Biochemist: The target is a DNA methylase from Enterobacteriaceae: MSIEHILIGKHHGGSDDWRTPYRLFRNLHREFGFSMDGAATKHDALLPRFTDDIHNQSWVGEKVFCNPPYSDIPSFLLKASESDLAVFLIPYRPHTTYWLKHIFTNPLCHEIRILHRAVKYLPPAGHNGLTTRSPFAAAVVVFKKESRRHEITQMVCCADTLLPLTIINRGGLRGRPTIYPPETLDSFIKLYRQGKPIKCIADALRMPLSTSYRIAQRLG

The starting minibinder is: SDLAKELEKKVKKLIKLAEKVADSKAFKNPVKKLEKALKNMNDSDESKESVMREARDAAHIALKNPSKKASKKDKKELEKVNSEIFDMMYKDLD

Modelled complex:
Amino acid sequence: MSIEHILIGKHHGGSDDWRTPYRLFRNLHREFGFSMDGAATKHDALLPRFTDDIHNQSWVGEKVFCNPPYSDIPSFLLKASESDLAVFLIPYRPHTTYWLKHIFTNPLCHEIRILHRAVKYLPPAGHNGLTTRSPFAAAVVVFKKESRRHEITQMVCCADTLLPLTIINRGGLRGRPTIYPPETLDSFIKLYRQGKPIKCIADALRMPLSTSYRIAQRLG
Amino acid sequence: SDLAKELEKKVKKLIKLAEKVADSKAFKNPVKKLEKALKNMNDSDESKESVMREARDAAHIALKNPSKKASKKDKKELEKVNSEIFDMMYKDLD
């Protein structure tokens, strides 16, 4: 039994039932345009098209978002090869066999985005305890239909905005992505949550207005 | 804001329907959470997201734990309002 199961949901039925924060999903969906939720039931699905049984649902032609049950991540990762695009939210566990087998050595894996700070997952419906932060690092892992031609792109991203904080390995990135210093994002987020107007935040932090609206949109 | 007002209207309708549908014991805690989220709602997207999530959870619990008095019509109407709230969430992504 992993420490994640003990700390996230062991007391309340395990980590398999804890749900993706809406803001995190929204930012990924705006980027990728998902057609299907690959691991959901009717009441917790993030998209109108979803499956609760990957063995009886084809992913062919789909752009899938998947927060799989953490007790069975490998089964879902195997499914990724069927899709046009599959984006997983899973623990960052690079020392495990399932990361080595299904991610690092998988030519369809294009990106690994390590999320800075713990993700505050949502409890299952009807759960009476408080929401809690995950005790483990999370990653967004991107699979595409075509084999990558470079090494896997690896970066650290802000968990609240998905904006890149640093690049670990550029892989197949074209050009230089905009990097957002963590201190600047922290200051922006703080002022934004205080209700400051976006123009005022941009002036105070000496940021372009367009960049400031982009960050605000992701904080939503 | 217009979205917050529309969401409040639909959530109040959802609460009334869920009270007709749900076993009262099973719905006590979900309605309390939803009413708290609604009371705390403001123009921030985070507060509106919380209301939408709690409303969806409340509808699910009500439909999963119906009272013997619950009619098929009331269950169908609750599902319709729940779908409308989900559609508001989904359209907010645009």

Structural biologist: The structures and binding effects, however plausible, are computed rather than measured.

Biochemist: Is M to S at binder position 89 likely to reinforce the interaction?

Structural biologist: No, it likely undermines it severely. M89, on helix 4, rests against the target's Y22, and with serine no reliable bound arrangement emerges. A small polar side chain presumably cannot cover that ring. The starting design remains our baseline, the best so far.

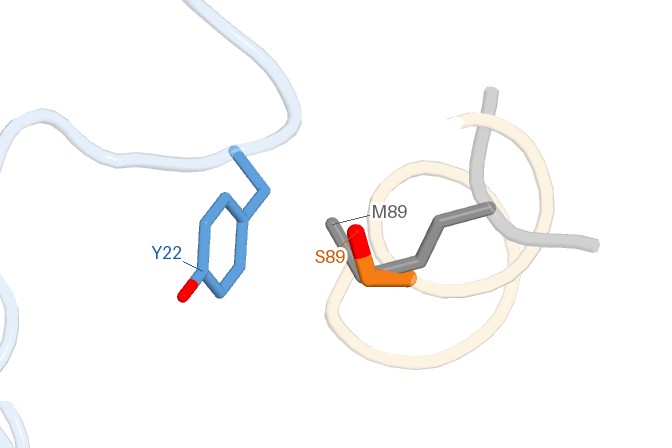
M to S at position 89, with the old side chain gray, the new one orange and target Y22 blue. Throughout, dashed lines are the polar contacts of just the one model drawn; the text counts only contacts that most of the models share.

Biochemist: Could D to V at position 57 boost binding?

Structural biologist: No, predicted binding stays about level. D57, on helix 3, forms a salt bridge with target R19 and touches A125, whereas valine meets target K42 and H43. The binder shifts, and its E49 takes over the bridge to R19, which may compensate. The baseline keeps aspartate.

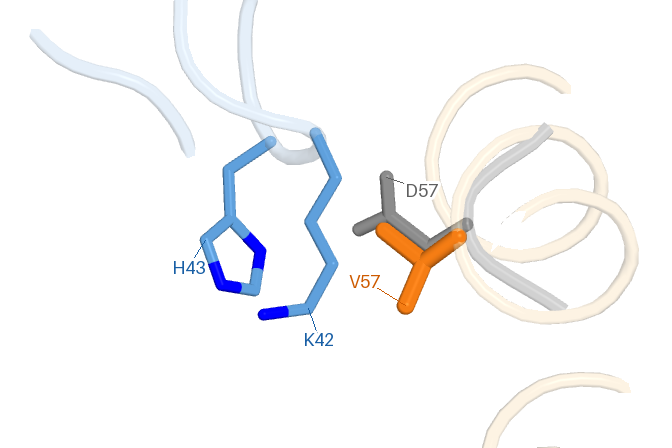
D to V at position 57 beside target K42 and H43, with the old binder laid onto the new pose.

Biochemist: Should L to F at position 93 go into affinity maturation?

Structural biologist: Yes, it is predicted to boost binding. Leucine, on helix 4, contacts target R26 and H29. Phenylalanine keeps R26, leaves H29 and reaches Y22, F25 and L46, a largely hydrophobic patch that plausibly suits its ring. This becomes the baseline.

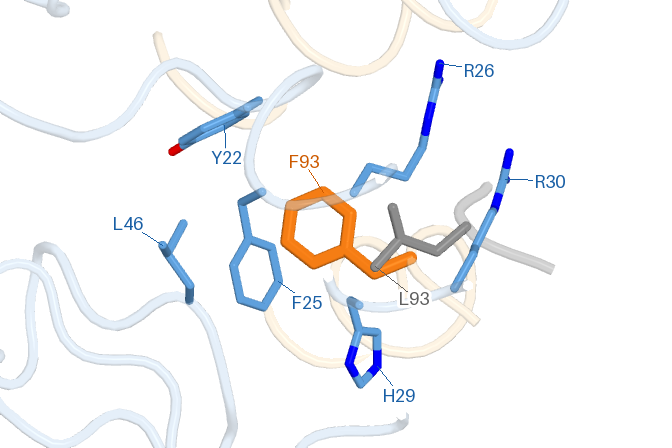
L to F at position 93 among target Y22, F25, R26, H29, R30 and L46.

Biochemist: Should I prioritize E to Q at position 46?

Structural biologist: No particular reason to; computed binding is essentially unchanged. Glutamine loses this helix 3 residue's salt bridge to target R23 and its backbone hydrogen bond to target G220, but still lies against R23. The charge seems dispensable, though E46 stays.

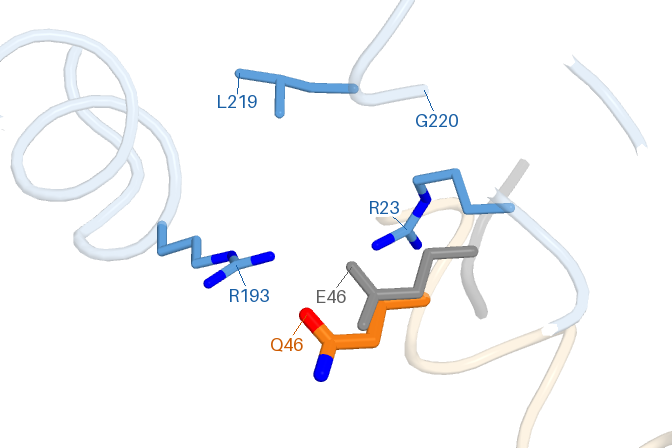
E to Q at position 46 with target R23, R193, L219 and G220.

Biochemist: Would D to Q at position 94 compromise the binder's hold?

Structural biologist: Unlikely; the hold is expected to tighten. At the binder's tail, either residue hydrogen-bonds to target H29, so that contact does not explain the gain. Elsewhere, binder F86 regains contact with target L46, while some helix 3 contacts lapse. Q94 joins the baseline.

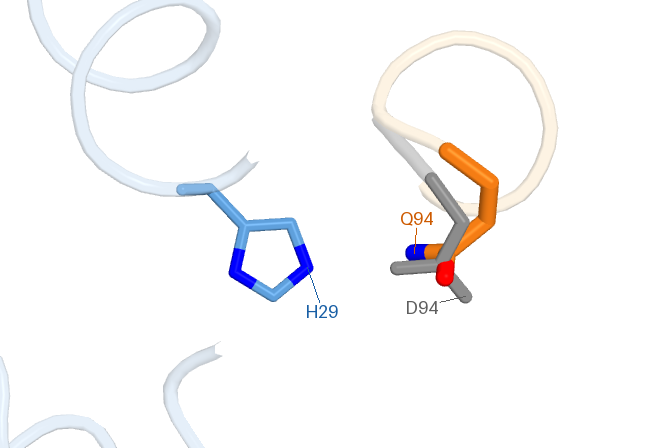
D to Q at position 94 beside target H29.

Biochemist: Is E to F at position 49 likely to reinforce the interaction?

Structural biologist: Yes, the prediction is a stronger interaction. In the baseline, this helix 3 glutamate touches target Y22 and forms salt bridges with R23 and R26. Phenylalanine lies against the same residues without pairing charges, suggesting that covering the tyrosine and the arginine stems is worth more. F49 carries forward.

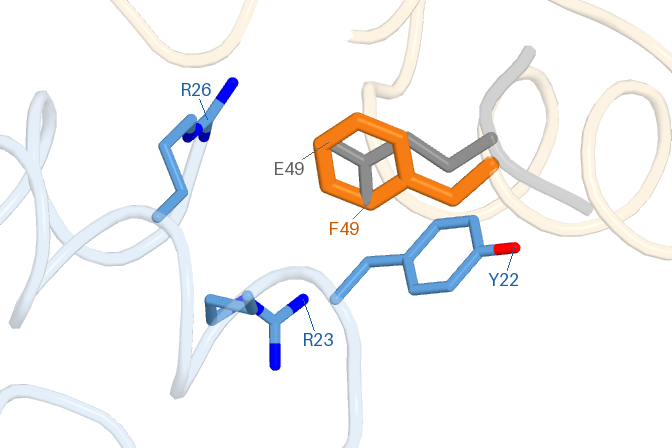
E to F at position 49 with target Y22, R23 and R26.

Biochemist: Could H to T at position 60 boost binding?

Structural biologist: No, it sharply reduces predicted binding. Both side chains reach from helix 3 to target H43, but with threonine the binder shifts and its D92 loses a salt bridge to target R26. The histidine ring may help seat the binder, though the contacts hardly explain so large a drop. H60 stays.

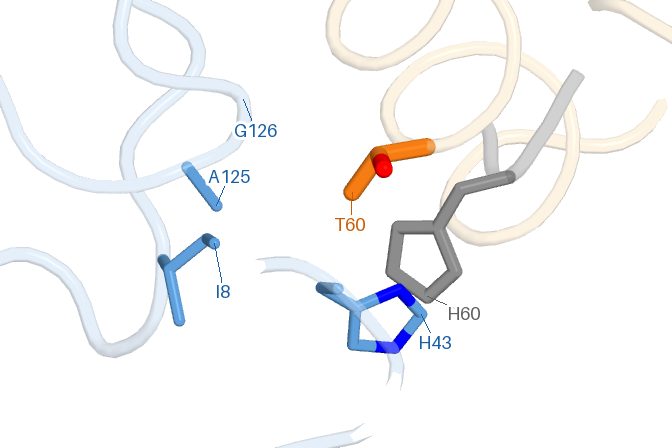
H to T at position 60 with target I8, H43, A125 and G126.

Biochemist: Should D to L at position 92 go into affinity maturation?

Structural biologist: Yes, modelled binding improves. Leucine gives up that bridge from helix 4 to target R26 but keeps a backbone hydrogen bond to target R30, which now also bonds to the backbone of binder Q94. Perhaps the binder's tail settles better. L92 enters the baseline.

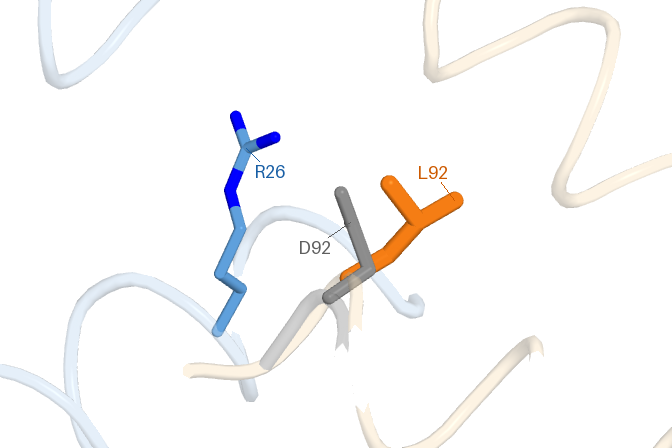
D to L at position 92 beside target R26.

Biochemist: Should I prioritize F to L at position 93?

Structural biologist: Not especially; predicted binding barely moves. Leucine loses the ring's contacts with target R26 and L46 but retains Y22 and F25, which it did not reach in the starting design. That may be why phenylalanine no longer has an edge. The baseline keeps F93.

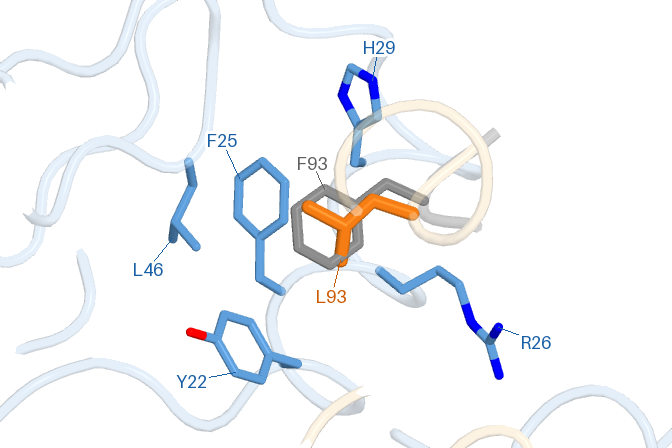
F to L at position 93 among target Y22, F25, R26, H29 and L46.

Biochemist: Would F to N at position 93 compromise the hold?

Structural biologist: Yes, it is predicted to weaken it badly. Phenylalanine nestles among target Y22, F25, R26 and L46, while the asparagine variant cannot be placed on the target with confidence. Since the similarly sized leucine is tolerated, polarity is the likely problem. The baseline stands.

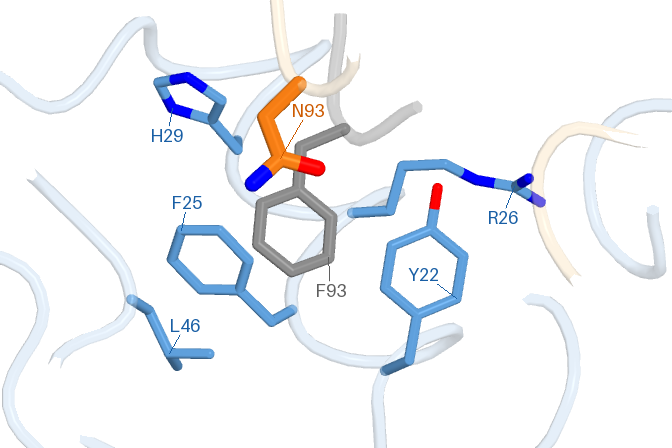
F to N at position 93 among target Y22, F25, R26, H29 and L46.

Biochemist: Is a round combining P to Q at position 30, F to K at position 86 and F to L at position 93 likely to reinforce the interaction?

Structural biologist: Yes, it is expected to. On helix 2, P30 has no lasting target contact, and glutamine only grazes target G126. On helix 4, F86 lies against target L46, L47 and P48, whereas lysine hydrogen-bonds to the backbone of target K42. L93 keeps target Y22, F25 and L46 but loses R26. Target Y22 also changes partners, from binder R53 and M89 to D45 and E46. No single substitution can take the credit, and all three enter the baseline.

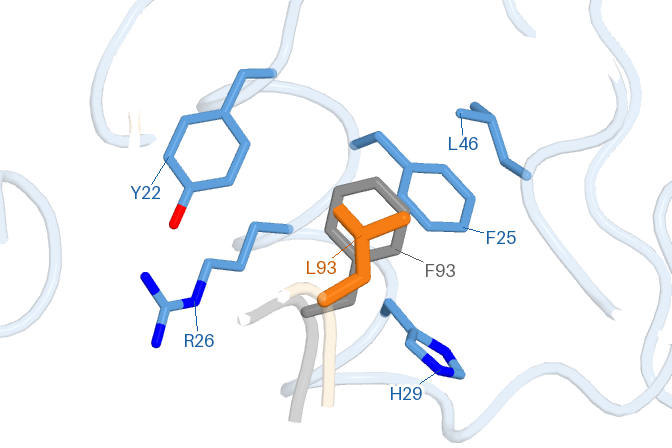
F to L at position 93 in the combined round, with target Y22, F25, R26, H29 and L46.

Biochemist: Could Y to F at position 90 boost binding?

Structural biologist: No, computed binding stays roughly level. Either ring, projecting from helix 4, covers the target's loop residues L46, L47 and P48, so the hydroxyl appears to add little. Y90 remains.

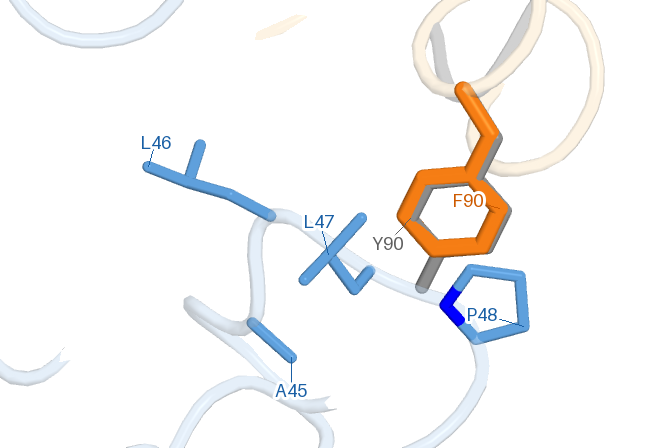
Y to F at position 90 with target A45, L46, L47 and P48.

Biochemist: Should L to R at position 92 go into affinity maturation?

Structural biologist: No, it is predicted to undermine binding. Leucine only brushes target Y22 and R26, while arginine brings a positive charge close to R26. Repulsion is a reasonable inference, although helix 3 contacts also rearrange. L92 stays.

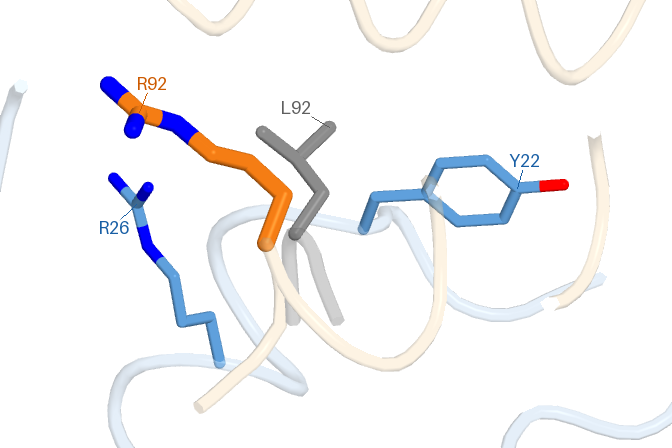
L to R at position 92 beside target Y22 and R26.

Biochemist: Should I prioritize R to Y at position 53?

Structural biologist: No, deprioritize it; modelled binding falls. R53, on helix 3, lies against target L122 and R19 despite the like charge. Tyrosine keeps those contacts and adds hydrogen bonds to R19 and the backbone of target P123. The cost may lie elsewhere, as binder F49 and L93 both lose target L46. R53 is retained.

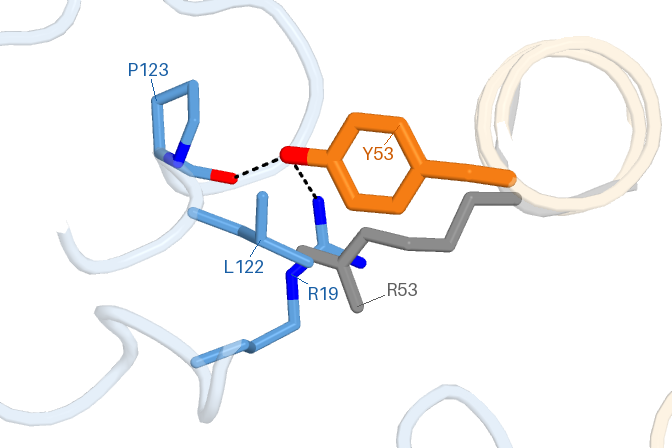
R to Y at position 53 with target R19, L122 and P123.

Biochemist: Would N to L at position 29, R to Q at position 53 and D to F at position 57 together compromise the hold?

Structural biologist: Yes, the predicted hold is far weaker. N29, on helix 2, skims target N128, while leucine finds no steady partner. Q53 loses target R19 and L122. F57 touches target H43 and A125 but cannot form the salt bridge to R19. Abandoning R19 may matter, but this round cannot separate the substitutions, and none is kept.

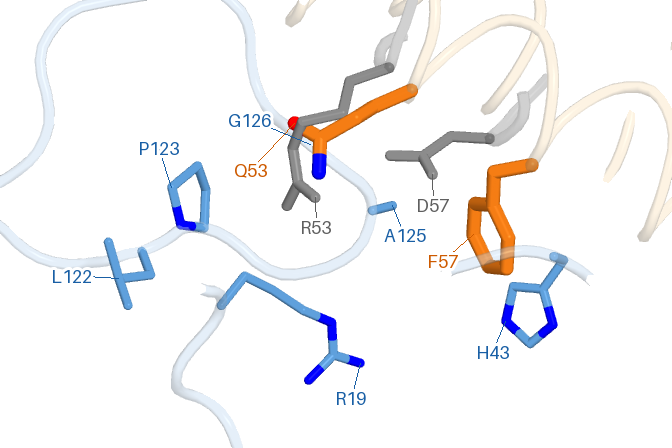
R to Q at position 53 and D to F at position 57, with target R19, H43, L122, P123, A125 and G126.

Biochemist: Which design comes out best overall?

Structural biologist: The one with Q30, F49, K86, L92 and Q94, and position 93 back at leucine. It is predicted to bind far better than the start, with a confidently modelled interface. Its sequence is: SDLAKELEKKVKKLIKLAEKVADSKAFKNQVKKLEKALKNMNDSDESKFSVMREARDAAHIALKNPSKKASKKDKKELEKVNSEIKDMMYKLLQ

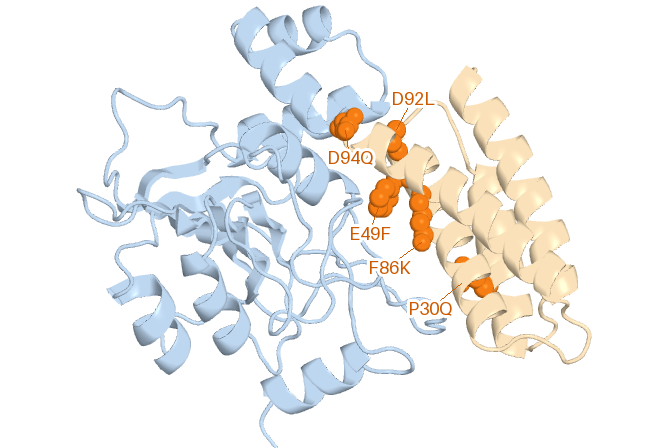
The final complex, with the target pale blue, the binder pale orange and side chains that differ from the start as orange spheres.

Biochemist: What does this target want from a binder?

Structural biologist: The predictions favor hydrophobic cover for target Y22, F25 and the L46 to P48 loop: phenylalanine at binder position 49, an aromatic ring at 90, and leucine or phenylalanine at 93, depending on the surrounding sequence. They also favor leucine at 92 and glutamine at 94.

Around that core, the best design sets H60 against target H43 and R53 against target R19 and L122, while its long, basic K33, R56 and K86 hydrogen-bond to the backbone of target loops. Its acidic D45, E46 and D57 pair with target arginines, though the charges at 46 and 57 each seem replaceable. The predictions argue against small polar residues at 89 or 93, threonine at 60, tyrosine at 53, and a positive charge at 92 beside target R26.